# A nanobody against the strands and helix of PqqD

A glycine sits in a strand of this site on PqqD (pyrroloquinoline quinone biosynthesis protein, from candidate-phyla bacteria), offering bare backbone among hydrophobic neighbours. Every structure and binding outcome here is computed, not measured.

Target: MQLNILNKKPKRLWEWREYKKGSLIENGIVLNKTATFIWKLCDGKRSVNQIIREVLKKYNTSEERVKGDVLDWIETLLKEKTIELN

Starting nanobody: EVQLQASGGGLVQAGGSLRLSCAASGSVEDIFEMAWYRQSPGKERELVAKSFFGEITYADSVKGRFTISNDAAKNTVDLQMNSLKPEDTAVYYCNAEVVTEADGLGRWREVWGQGTQVTVSS

Co-folded model of the target and the binder:
């Protein structure tokens, strides 16, 4: 995990649709509800650190768990070429 | 592998009725959309009716005459076509958008059935 990722601003690269179990990204990826919340925040304007703070507001769990989960999802979304980092 | 099997096409006189049926089979985690499209010679394929988690959309040209229904337990979608017109003559295609993996990072894709000919004579 690299410190400079926290300051990067992920931006969605694909159209997408929300459905009852999460979201469908038009490149063929399906996200669950938690990943959808993170995905929605990837607007190119929020840093990863700001996304972590938004997730902390929504979920009753530890900062350490949220940070780990958000970073894992950002890495996965990057690997699947669904977002870009600035 | 997910497969769609369409049935129910045929020849009918104007004013008549037909019922098309489409069944999805194979390794399917979820189906979030099932639809019927049609294509007449020389025209683009057009949406006729779709069901997205119970939300139903009809093309204006068939509204009030066609009814889509689905059975989620059997992964089927039917199209009841009433008051048929010669303009409804087309090859009808069943379409689904399916999830093959779920929970976390999954995949979705579009699947098409083979067309079934509907011919409406005047």
């Amino acid at each position: 995990m690299q410190l400079n990722i926290l300051n990067k601003k992920p931006k969605r690269l694909w159209e997408w649709r929300e459905y009852k179990k999460g979201s469908l990204i038009e490149n063929g990826i399906v996200l669950n509800k938690t990943a959808t919340f993170i995905w929605k925040l990837c607007d190119g304007k929020r840093s990863v650190n700001q996304i972590i703070r938004e997730v902390l507001k929504k979920y009753n769990t530890s900062e350490e768990r949220v940070k780990g989960d958000v970073l894992d999802w950002i890495e996965t979304l990057l690997k699947e070429k669904t977002i870009e980092l600035n | 592998e997910v497969q769609l099997q369409a049935s129910g096409g045929g020849l009918v006189q104007a004013g008549g009725s037909l019922r098309l049926s489409c069944a999805a089979s194979g390794s399917v985690e979820d189906i979030f959309e099932m639809a019927w499209y049609r294509q007449s010679p020389g025209k683009e394929r057009e949406l006729v009716a779709k069901s997205f988690f119970g939300e139903i959309t009809y093309a204006d040209s068939v509204k009030g005459r066609f009814t889509i229904s689905n059975d989620a337990a059997k992964n089927t979608v039917d199209l009841q076509m009433n008051s048929l017109k010669p303009e409804d003559t087309a090859v009808y295609y069943c379409n689904a958008e399916v999830v093959t993996e779920a929970d976390g990072l999954g995949r979705w894709r579009e699947v098409w059935g083979q067309g079934t000919q509907v011919t409406v004579s005047s």

Numbering is sequential along each chain, not by an antibody scheme. In the starting binder, CDR3 hydrogen-bonds to the backbone of target Gly28 and Val30 and reaches the helix bearing Thr76 and Glu80. CDR1 and CDR2 meet target Arg17, Tyr19, Lys20, Lys21 and Leu24. Each design mutates the binder and is compared with the baseline, the best design so far.

## CDR3 and the flanking loops

Asp30 to Tyr, Phe52 to Leu and Leu105 to Asn together rank worse. In the baseline, binder Asp30 (CDR1) forms a salt bridge with target Lys21, Phe52 (CDR2) grazes target Tyr19, and Leu105 (CDR3) rests against target Ile29, Thr76 and Glu80. The variant cannot be placed reliably, and no single mutation can be blamed.

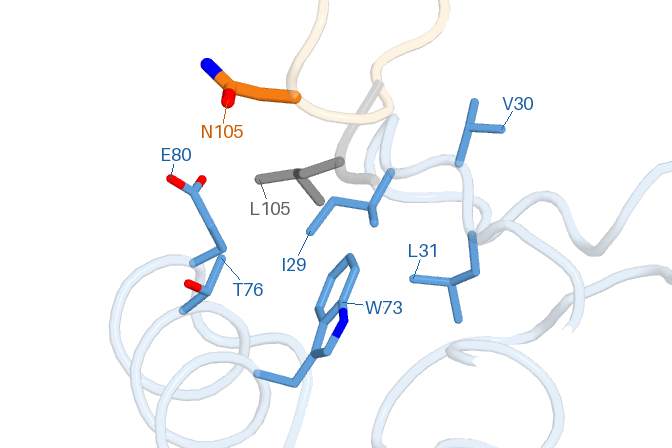
Leu105 to Asn near target Ile29, Thr76 and Glu80, with the old side chain gray, the new one orange and target residues blue. Only one of the repeated predictions is pictured each time, with dashes for its possible hydrogen bonds; the discussion ignores those that don't recur across predictions.

Arg107 to Trp, in CDR3, is predicted to bind more weakly. The arginine lies against target Ile29 and pairs with Glu80. Tryptophan cannot replace that charge, a plausible cost, though its own position is uncertain.

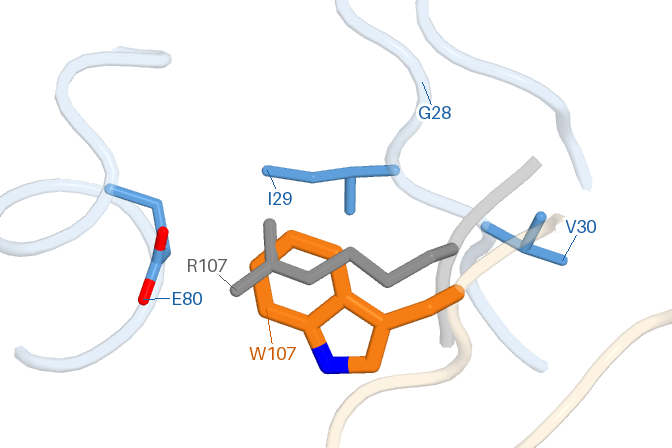
Arg107 to Trp beside target Ile29 and Glu80.

Phe32 to Ser, in CDR1, comes out behind in the prediction. The ring covers target Leu24, and a small polar serine probably leaves that greasy surface exposed. No dependable binding mode emerges.

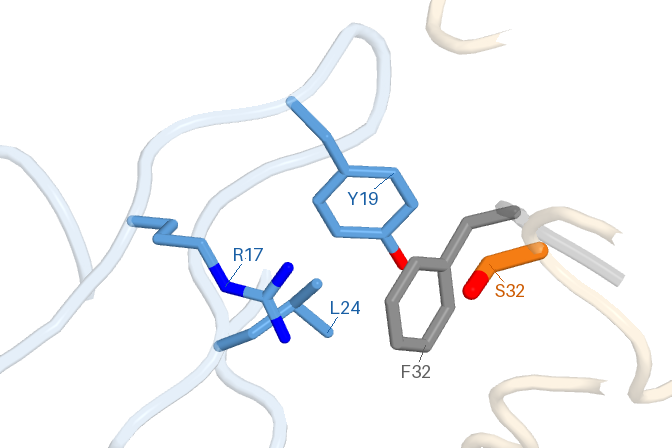
Phe32 to Ser, laid onto the earlier pose, with target Arg17, Tyr19 and Leu24.

Arg107 to Lys ranks worse. The positive charge remains, yet the complex is too uncertain to show a bridge to target Glu80. Arginine's reach and broad hydrogen-bonding head may matter as well as its charge.

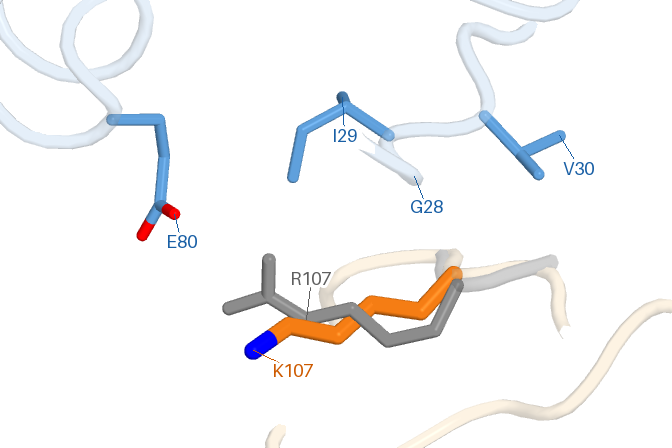
Arg107 to Lys beside target Ile29 and Glu80.

Gly106 to Ala, in CDR3, is predicted to bind more tightly and enters the baseline. The backbone hydrogen bond to target Val30 persists, and the alanine now also nestles against that valine. Its methyl group seems to add nonpolar contact without disturbing the backbone pairing.

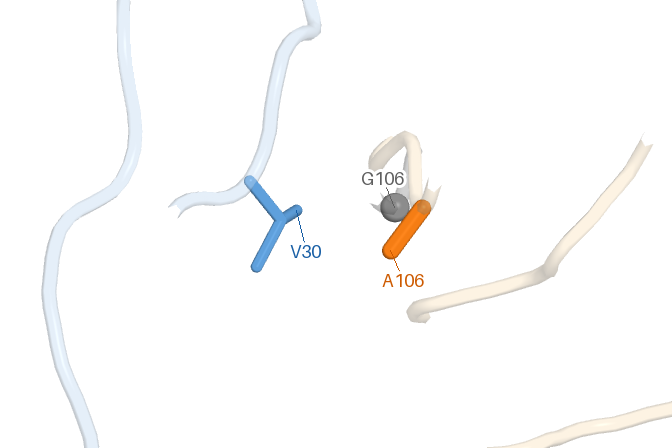
Gly106 to Ala next to target Val30.

Trp108 to Tyr, in CDR3, is expected to reduce affinity sharply. The tryptophan spreads across target Leu24, Ile25, Glu26, Gly28 and Val30, hydrogen-bonds to the backbone of Ile25, and pairs its own backbone with Gly28. The variant has no trustworthy placement. A smaller ring with a differently positioned donor probably cannot cover this surface as indole does.

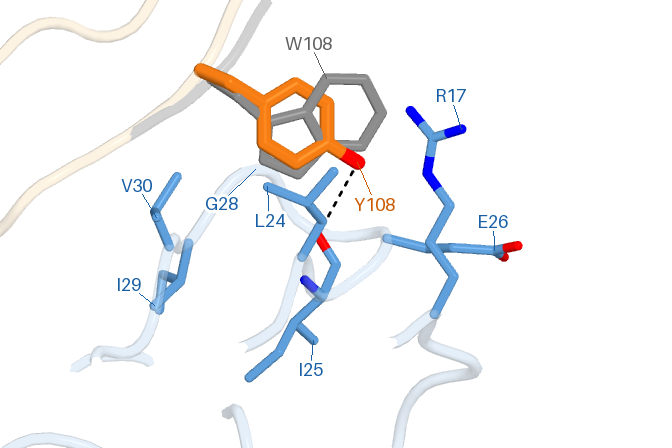
Trp108 to Tyr among target Leu24, Ile25, Glu26, Gly28 and Val30.

## Target Tyr19 and the helix

Phe53 to Met, in CDR2, ranks about the same, so phenylalanine stays. The baseline ring leans on target Tyr19, while methionine touches both Tyr19 and Lys20. A flexible hydrophobic chain appears able to stand in for the aromatic one.

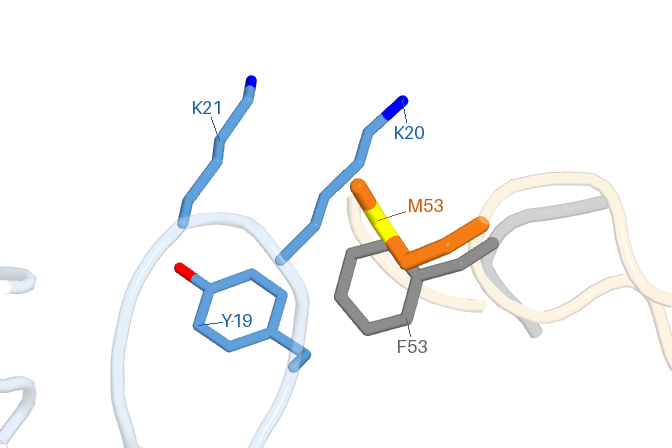
Phe53 to Met near target Tyr19, Lys20 and Lys21.

The design combining Asp30 to His, Phe53 to Ile and Arg107 to Asp is predicted to bind far worse. The old residues meet target Lys21, Tyr19 and Glu80 respectively, and the new contacts are unresolved. Aspartate could repel Glu80, but its share of the loss is not isolated.

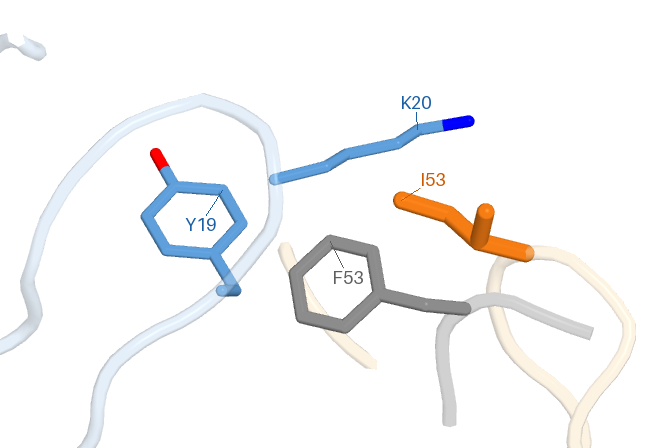
Phe53 to Ile, laid onto the earlier pose, with target Tyr19 and Lys20.

Leu105 to Tyr falls far behind in the prediction. The baseline leucine fits against target Ile29 on the strand and Glu80 on the helix. The variant finds no convincing orientation, perhaps because a long, rigid ring suits this junction poorly.

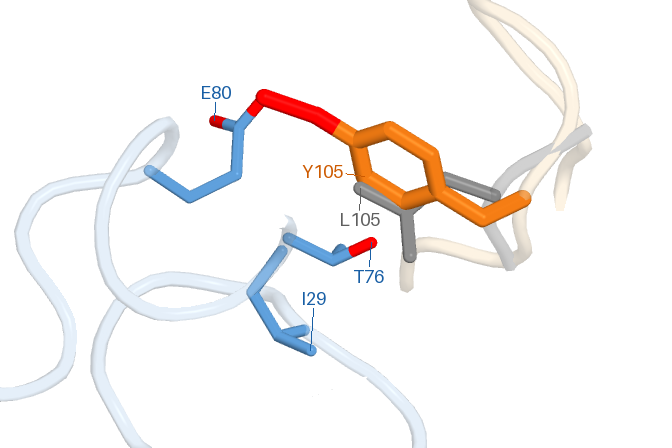
Leu105 to Tyr near target Ile29, Thr76 and Glu80.

Leu105 to Glu is predicted to bind much more weakly. Its placement is uncertain, but in leucine's position a carboxylate would face nonpolar Ile29 and like-charged Glu80 on the target.

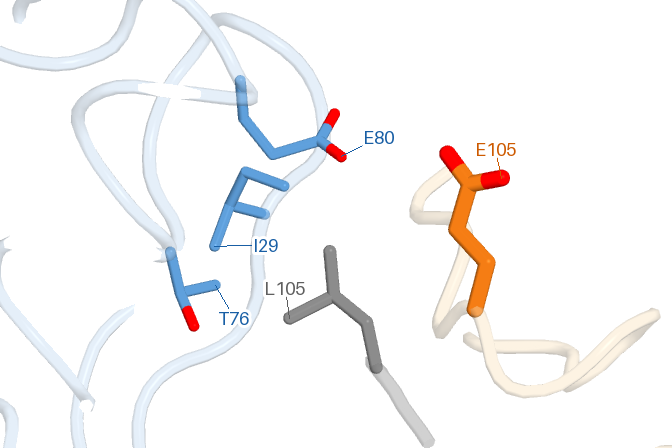
Leu105 to Glu, laid onto the earlier pose, with target Ile29, Thr76 and Glu80.

Leu105 to Gly ranks far worse, again without a reliable arrangement. Glycine has no side chain to offer target Ile29 or Glu80. Taken with tyrosine and glutamate, this suggests a need for a medium-sized aliphatic group.

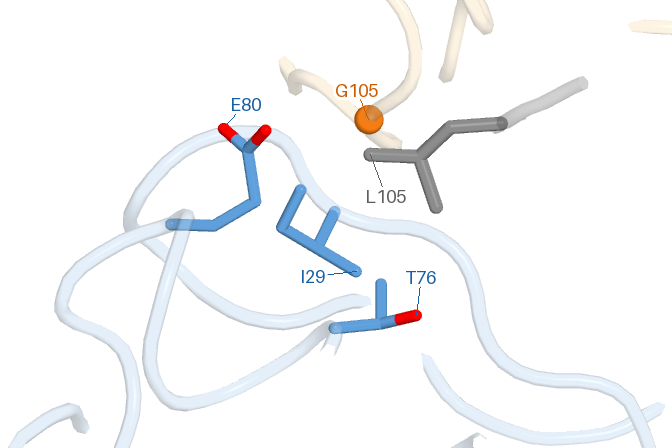
Leu105 to Gly, laid onto the earlier pose, with target Ile29, Thr76 and Glu80.

Together, Thr57 to Ser, Ala106 to Leu and Arg107 to Tyr are expected to reduce affinity greatly. Binder Thr57 (CDR2) has no lasting contact, whereas Ala106 meets target Val30 and Arg107 bridges to target Glu80. Leucine may crowd the backbone pairing, and tyrosine lacks the charge, but the poorly defined complex confirms neither explanation.

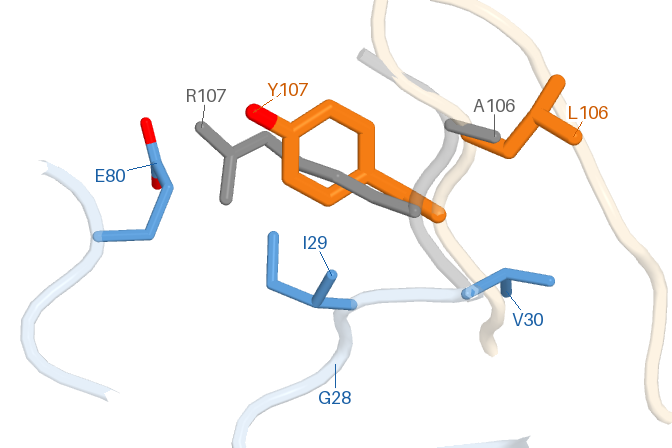
Ala106 to Leu and Arg107 to Tyr near target Gly28, Ile29, Val30 and Glu80.

## The face from target Arg17 to Leu24

With Asp30 to Glu, Glu33 to Val and Phe52 to Leu, the design is predicted to bind worse. In the baseline, the CDR1 acids pair with target Lys21 and Arg17 respectively, and binder Phe52 only brushes Arg17. Where the replacements sit is unclear, as is which one is costly.

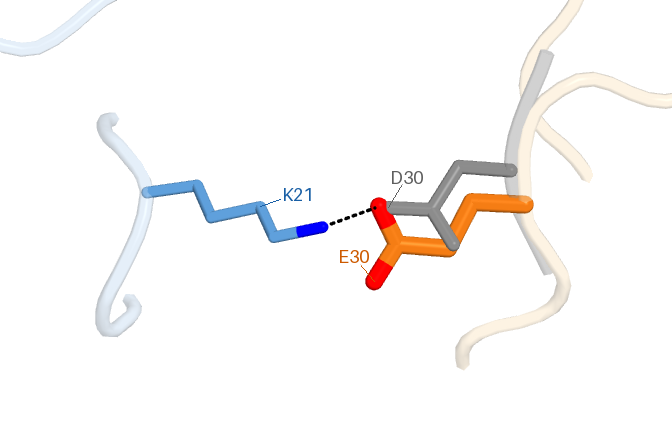
Asp30 to Glu beside target Lys21.

Glu97 to Tyr, in CDR3, comes out ahead in the prediction and joins Ala106 in the baseline. The glutamate's salt bridge to target Arg17 disappears, as does the one from binder Glu33, and tyrosine makes no consistent target contact. The contacts do not explain this gain.

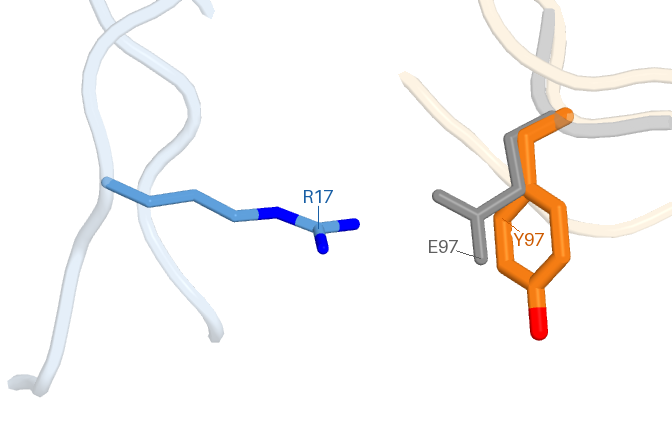
Glu97 to Tyr with target Arg17.

Val28 to Ile, Phe32 to Leu and Arg109 to His are together expected to enhance affinity, and all are carried forward. Binder Leu32 keeps the contact with target Leu24 and adds Tyr19, while binder Phe53 now reaches target Lys20. Binder positions 28 (CDR1) and 109 (CDR3) make no sustained contact before or after. Leucine, unlike serine, keeps position 32 hydrophobic and may fit better, but the gain belongs to the combination.

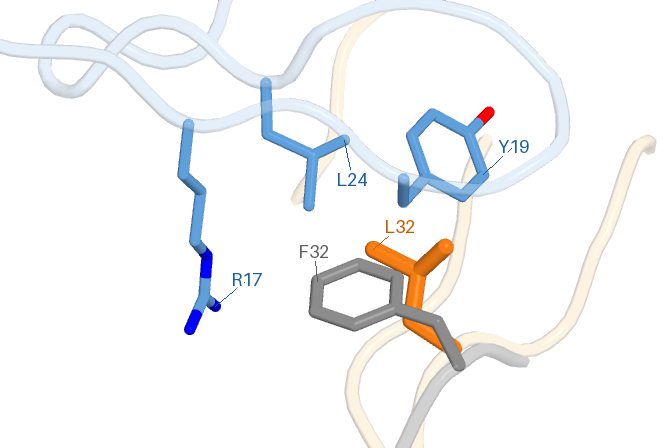
Phe32 to Leu near target Arg17, Tyr19 and Leu24.

Phe53 to Pro, Thr57 to Ser and Ala102 to Glu leave predicted binding about level and are not kept. Proline gives up the ring's contacts with target Tyr19 and Lys20, and binder positions 57 and 102 (CDR3) remain without a steady partner. The lost packing may be dispensable, unless the other mutations compensate.

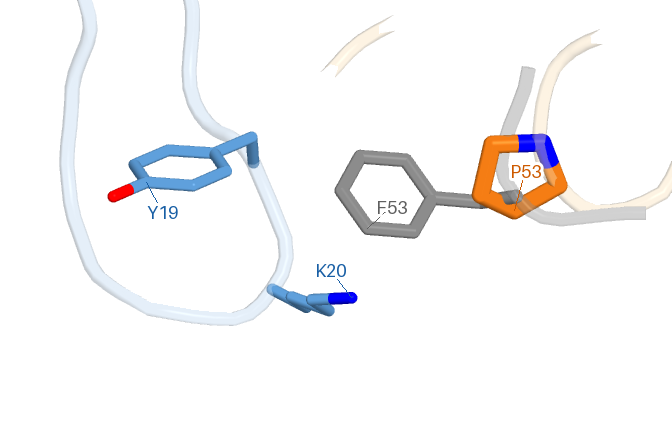
Phe53 to Pro near target Tyr19 and Lys20.

## The whole interface

The best design carries Val28 to Ile, Phe32 to Leu, Glu97 to Tyr, Gly106 to Ala and Arg109 to His. It ranks far better than the start, and its interface is predicted with moderate confidence.

Final nanobody: EVQLQASGGGLVQAGGSLRLSCAASGSIEDILEMAWYRQSPGKERELVAKSFFGEITYADSVKGRFTISNDAAKNTVDLQMNSLKPEDTAVYYCNAYVVTEADGLARWHEVWGQGTQVTVSS

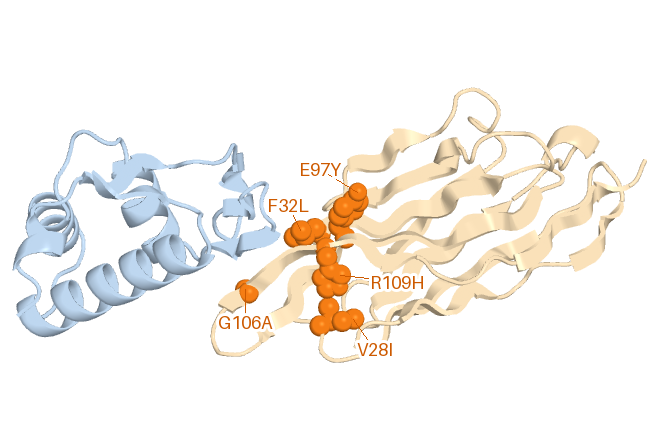
The final complex, with the target pale blue, the binder pale orange and side chains that differ from the start as orange spheres.

The predictions favor an interface carried by binder residues 105 to 108. They prefer an aliphatic leucine at 105 against target Ile29 and the helix, a small alanine at 106 against target Val30, and arginine at 107 paired with target Glu80. At 108 they favor tryptophan, lying over target Gly28 and hydrogen-bonding to the target backbone.

Beside this core, they favor a hydrophobic residue at binder position 32, facing target Tyr19 and Leu24. Binder position 53 is more tolerant, and salt bridges to target Arg17 appear unnecessary. Binder Asp30 keeps its bridge to target Lys21 but is never tested alone. The changes to avoid in the binder are a small polar residue at 32, a bulky, acidic or absent side chain at 105, replacement of Arg107 even by lysine, and a smaller ring at 108.